Q: The target is the PsbP protein from Weeksellaceae: MKKLIRSILLLLLFSFTFYHAQVPRFVKYNVADSGTSLYLPGEPKWETSVSEDKSTIYTTEVNFNNVTYGALVVKLFNPADNIEPVLENYLQYLNMNFFQLTKTTDIGKGHTMEKYPDVKGILEYGENAEGESYTIKCWGNKSYLSVLYIRSKEEVNYNFQEMYFNGFRFP

The starting minibinder is: DRKQTLIDFFEQFAMMADPDDDDLEQLIDAMAKKFDWDPDATDEDKEEFKKILRKLLRFLRANPKIKEALRDFFASQ

Predicted starting complex, target first:
Amino acid sequence: MKKLIRSILLLLLFSFTFYHAQVPRFVKYNVADSGTSLYLPGEPKWETSVSEDKSTIYTTEVNFNNVTYGALVVKLFNPADNIEPVLENYLQYLNMNFFQLTKTTDIGKGHTMEKYPDVKGILEYGENAEGESYTIKCWGNKSYLSVLYIRSKEEVNYNFQEMYFNGFRFP
Amino acid sequence: DRKQTLIDFFEQFAMMADPDDDDLEQLIDAMAKKFDWDPDATDEDKEEFKKILRKLLRFLRANPKIKEALRDFFASQ
């Protein structure tokens, strides 16, 4: 009896030590046939569809350690003269109809990428009715936009978010 | 703070599988945008610091055992 109890306590101790948070390994993947790429902490499966304006939409979600890393990438049928309003419209639609956010905080417009001077970016935070937090980073140029999101019930490490949000590549 | 910005930079590098030269440049540029430069730092000073970091990242990429040791260090934090 005492030896069995000691063995159970050792198993519990080892189980506790195996619950350390793992650091994701981000690998670059092509977004199907779009010509864009991004980093994800797991292999994506891309779903492809066509919008009413004939734009091609690519979507995936990847889970790592109870955090969802999701992407929506659009190859625009009609190039945008000003991408920022297009990003805002996509984000407004997704917030209501896909993410179903009950509250949002817009942290800022005017985000840029050094490599791509014509790119505009938007960062947003939100929460759904289930208490899941969304951090959302959008990027866009004349021909492409991406909506990158992280969904979690728990706080996500800043460096995981930065690695994900800054990993999108235009053709 | 400067120390934390550099820690974040190396942690992000350690998470990136098989980075190419463009990936290294984007990481350096993102770090440089956030870095707490001395007020009197010139553009030449900033480019010299970026050059040092670029050489270091290329060294770590070429030495996967050292890069993996860096990743293991961050995983233990």

A: Every structure and every effect on binding described here comes from computation rather than measurement.

Q: Does asparagine in place of Asp8 make this binder stickier to the target?

A: No, it is predicted to be about equally sticky. Either side chain, on the binder's first helix, rests against target Tyr158 and Asn159 and hydrogen-bonds to the latter, so the charge seems dispensable. The starting design remains the current lead.

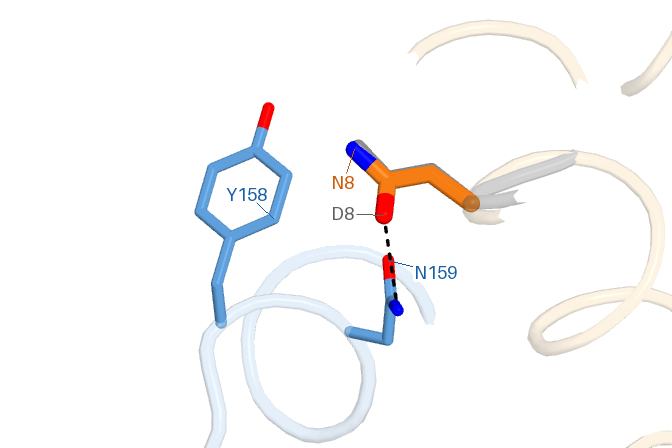
Asparagine (orange) in place of Asp8 (gray), with target Tyr158 and Asn159 in blue. Dashes in these pictures mark polar contacts in a single prediction; some don't hold up in repeat predictions, and the text doesn't count them.

Q: If phenylalanine in place of Met15 were the only change, would binding remain the same?

A: No, predicted binding falls sharply. Met15, also on the first helix, nestles among target Val23, Pro24, Phe26, Asn159 and Phe160, and its backbone hydrogen-bonds to that of Phe26. With phenylalanine, no reliable bound arrangement emerges, perhaps because a rigid ring fits poorly here.

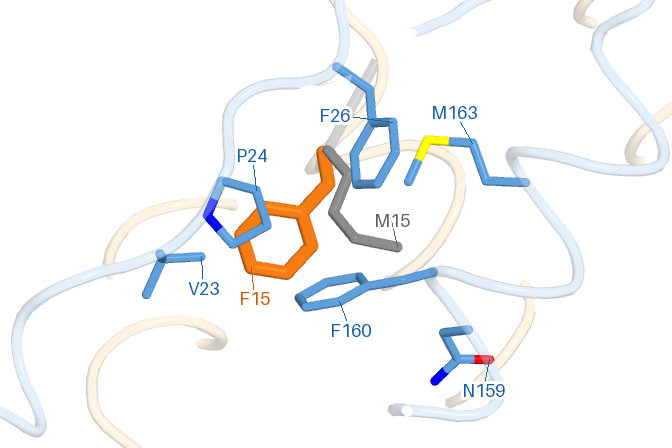
Phenylalanine in place of Met15, with target Val23, Phe26 and Phe160.

Q: What does valine in place of Lys33 do to the strength of the complex?

A: Nothing notable is predicted. This second-helix lysine only grazes target Thr112 and Glu114, so there seems little to lose, although valine makes no lasting contact.

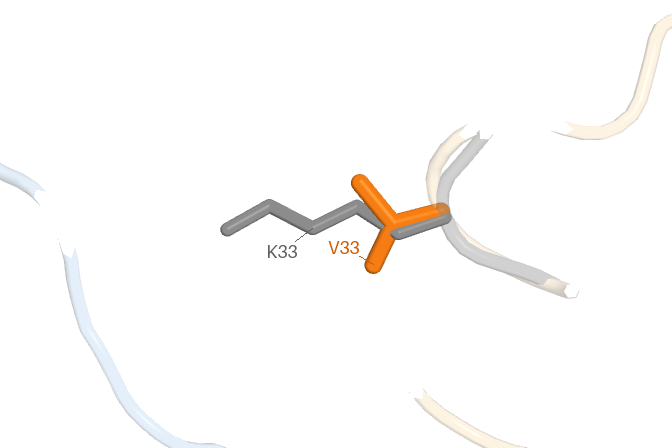
Valine in place of Lys33, with no target residue near enough to show.

Q: Does glutamine in place of Asp23 make the binder stickier?

A: No, it is predicted to be far less sticky. Asp23, on the second helix, forms salt bridges with target Lys28 and Arg169 and a hydrogen bond with target Tyr39. Glutamine is longer and uncharged, which may explain why this design cannot be placed reliably on the target.

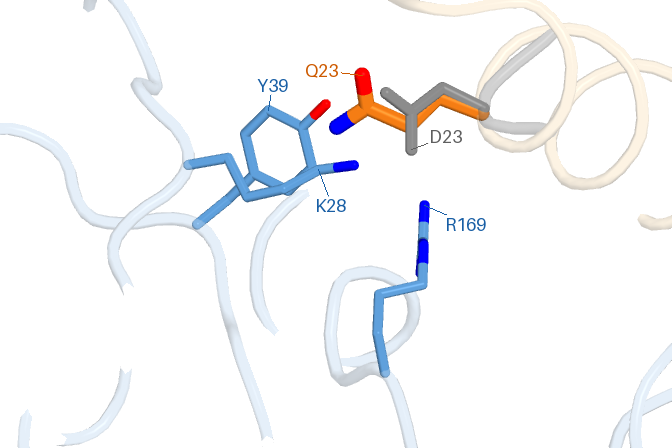
Glutamine in place of Asp23, overlaid on the earlier pose beside target Lys28, Tyr39 and Arg169.

Q: With glutamate in place of Lys33, would binding remain the same?

A: Yes, it is expected to stay about the same. Like valine, glutamate finds no steady partner on the target, suggesting that charge matters little here.

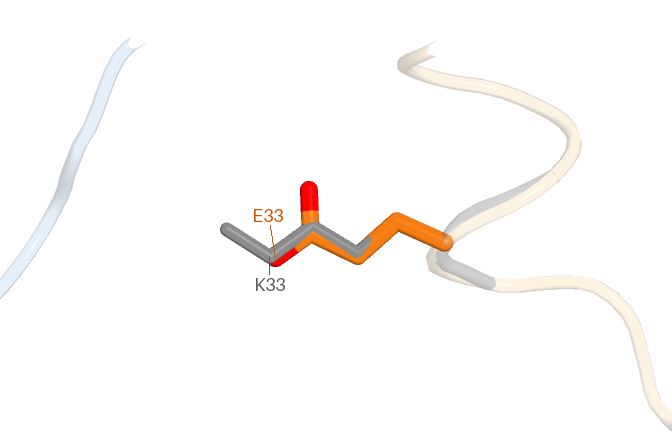
Glutamate in place of Lys33, with no target residue in range.

Q: What does leucine in place of Met15 do to the complex?

A: It greatly strengthens the modelled complex, and this design becomes the current lead. Leucine keeps the backbone bond to target Phe26 and still touches Val23, Asn159 and Phe160, while trading packing against Pro24 and Phe26 for Met163. Its compact, branched shape probably suits this largely hydrophobic patch.

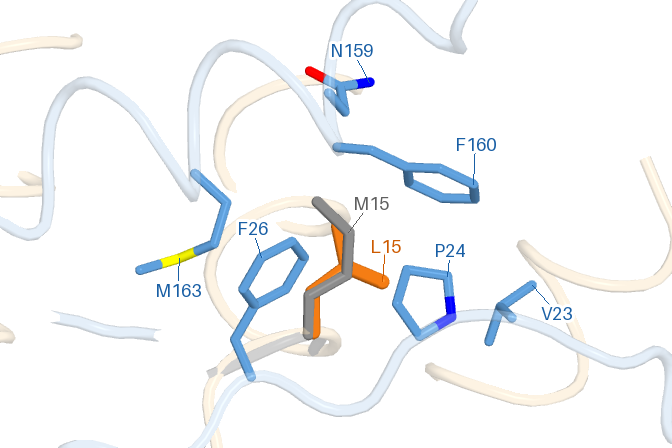
Leucine in place of Met15, with target Phe26, Phe160 and Met163.

Q: Does tyrosine in place of Phe73 make the current lead stickier?

A: No, predicted stickiness hardly changes, so phenylalanine stays. From the fourth helix it lies against target Leu11, Ser15 and Phe18. Tyrosine holds none of those contacts steadily, which suggests they contribute little.

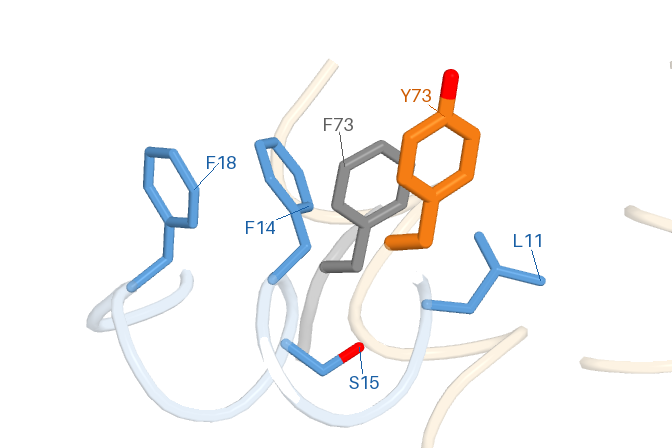
Tyrosine in place of Phe73, with target Leu11, Ser15 and Phe18.

Q: If methionine in place of Trp37 were the only difference, would binding remain the same?

A: No, it is predicted to decrease. Neither residue at this loop position keeps in touch with the target, so the contacts do not explain the loss.

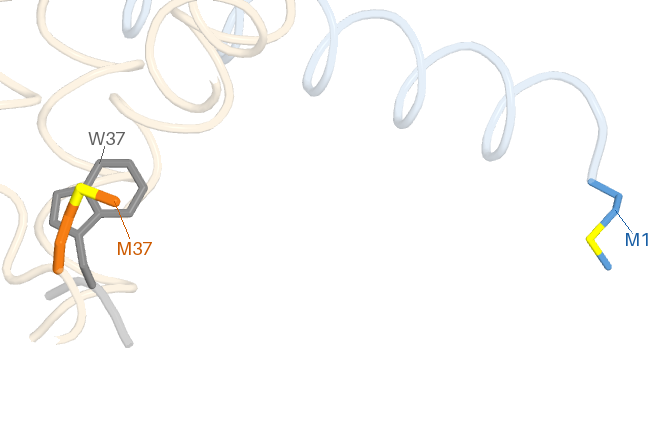
Methionine in place of Trp37, with target Met1.

Q: What do phenylalanine in place of Gln26 and arginine in place of Ser76 together do to the complex?

A: They weaken the modelled complex severely. On the second helix, phenylalanine still touches target Lys115 and Arg169 and adds Asn166, but loses glutamine's hydrogen bond to Arg169. On the fourth, arginine exchanges serine's contact with target Phe18 for a hydrogen bond to Thr17. A nonpolar ring may sit poorly among polar neighbours, but neither substitution can be blamed individually.

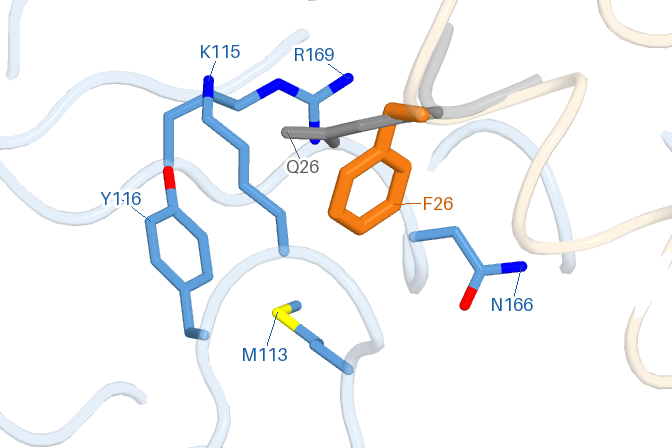
Phenylalanine in place of Gln26, with target Lys115, Asn166 and Arg169.

Q: Do glutamine in place of Lys33 and isoleucine in place of Leu56 make the binder stickier?

A: Yes, it is predicted to be stickier, and both join Leu15 in the current lead. In the previous lead, Lys33 hydrogen-bonds to target Thr112; glutamine bonds to that residue's backbone. On the third helix, Leu56 only brushes target Ile8, and isoleucine has no stable contact. Elsewhere, binder Lys50 gains a salt bridge to target Glu114, though binder Asp29 now sits near that same negative charge and binder Gln26 loses its hydrogen bond to target Arg169. The gain cannot be assigned to either substitution alone.

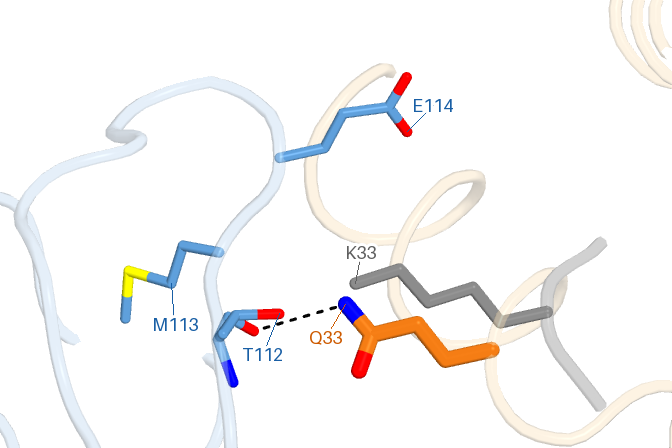
Glutamine in place of Lys33, with target Thr112, Met113 and Glu114.

Q: With lysine in place of Leu15, would binding remain the same?

A: No, computed binding drops steeply, and no dependable pose is found. Leucine lies against target Asn159, Phe160 and Met163, where burying a charge is probably costly.

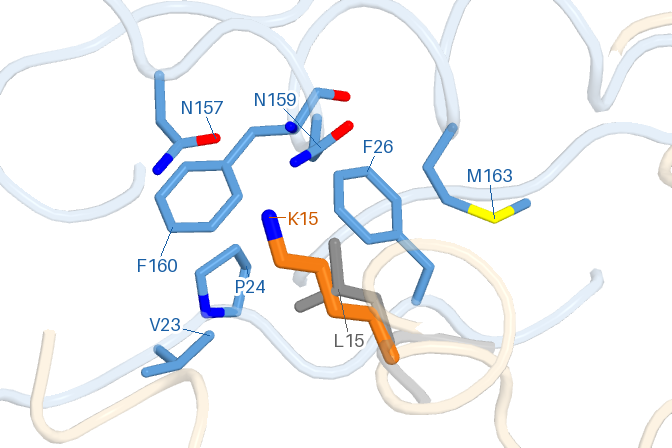
Lysine in place of Leu15, overlaid on the earlier pose beside target Asn159, Phe160 and Met163.

Q: What does serine in place of Asp23 do to the complex?

A: It is predicted to weaken it. Serine preserves the hydrogen bond and packing with target Tyr39 but loses the salt bridges to Lys28 and Arg169. Alongside the glutamine result, this suggests that the negative charge matters.

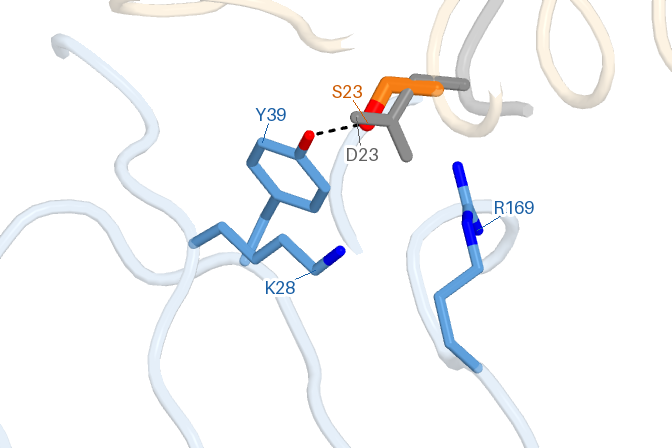
Serine in place of Asp23, with target Lys28, Tyr39 and Arg169.

Q: Does alanine in place of Met16 make the binder stickier?

A: No, it is about equally sticky in the prediction, so methionine stays. Both loop residues touch target Tyr39 and Met163, so a long side chain may be unnecessary. However, binder Leu6 and Phe10 also gain contact with target Ile8, which could mask a loss.

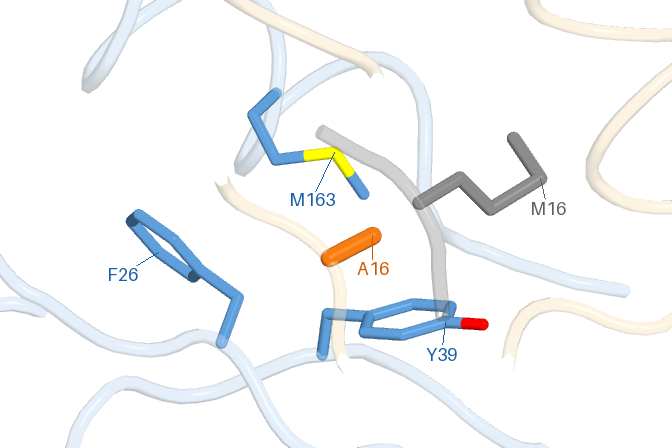
Alanine in place of Met16, with target Phe26, Tyr39 and Met163.

Q: If phenylalanine in place of Leu15 were the only difference from the current lead, would binding remain the same?

A: No, a large decrease is predicted. The backbone bond to target Phe26 survives and the residue touches Val23 and Phe160, but leucine's packing against Asn159 and Met163 disappears. Hydrophobicity apparently needs a matching shape here.

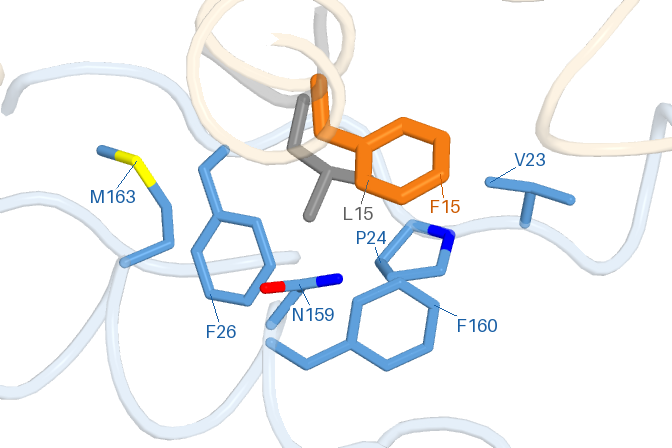
Phenylalanine in place of Leu15, with target Val23, Asn159, Phe160 and Met163.

Q: What does tyrosine in place of Arg71 do to the complex?

A: It strengthens the modelled complex and is carried into the current lead. Arg71, on the fourth helix, holds a positive charge beside target Arg25. Tyrosine keeps the hydrogen bond to the backbone of target Val23 and lies against His20, Val23 and Arg25. Binder Ala75 and Gln77 also gain backbone hydrogen bonds to target Tyr19. Less repulsion and broader packing plausibly both help.

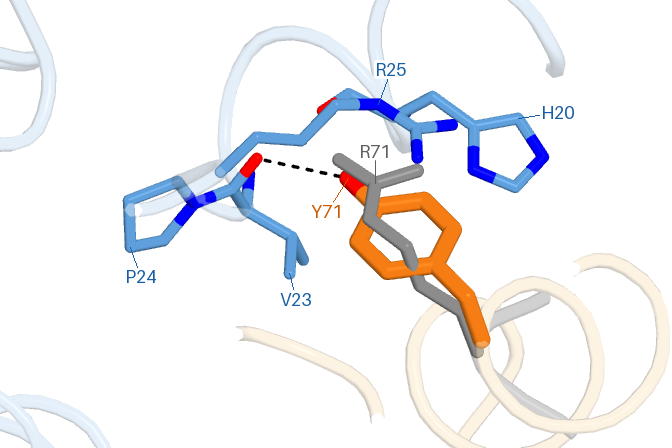
Tyrosine in place of Arg71, with target His20, Val23 and Arg25.

Q: Does glutamate in place of Ala17 make the binder stickier?

A: No, it is predicted to be about as sticky, so alanine stays. In this loop, glutamate retains the backbone bond to target Phe26 and contact with Val27, adding packing and a salt bridge to Arg25. The cost of stripping water from those charges may cancel the benefit.

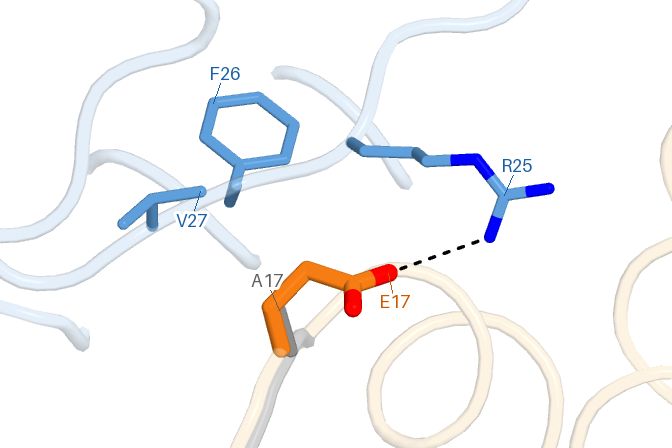
Glutamate in place of Ala17, with target Arg25, Phe26 and Val27.

Q: Which design comes out best overall?

A: The one carrying Leu15, Gln33, Ile56 and Tyr71, which has a confidently modelled interface and far better predicted binding than the start. Its sequence is: DRKQTLIDFFEQFALMADPDDDDLEQLIDAMAQKFDWDPDATDEDKEEFKKILRKILRFLRANPKIKEALYDFFASQ

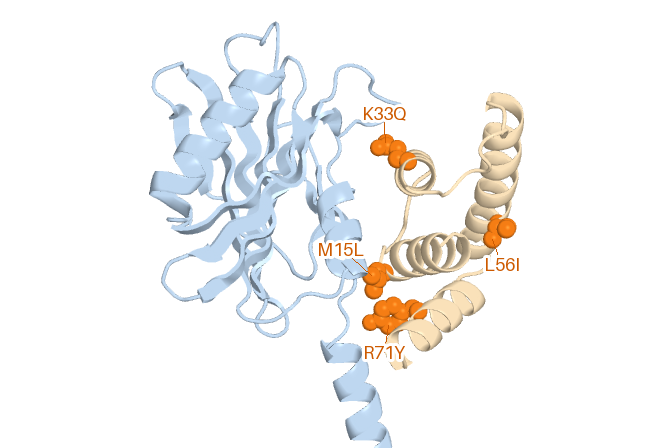
The final complex, with the target pale blue, the binder pale orange and the substituted side chains as orange spheres.

Q: What does this target want from a binder?

A: The predictions favor leucine at binder position 15, against target Asn159 and Phe160; aspartate at 23, bridging target Lys28 and Arg169; and tyrosine rather than a positive charge at 71, beside target Arg25. They also favor binder Gln33 and Ile56 as a pair, and keeping Trp37. Binder positions 8, 16, 17, 33 and 73 tolerate some variation. The predictions argue against phenylalanine or lysine at 15, a neutral side chain at 23, and phenylalanine at 26 combined with arginine at 76.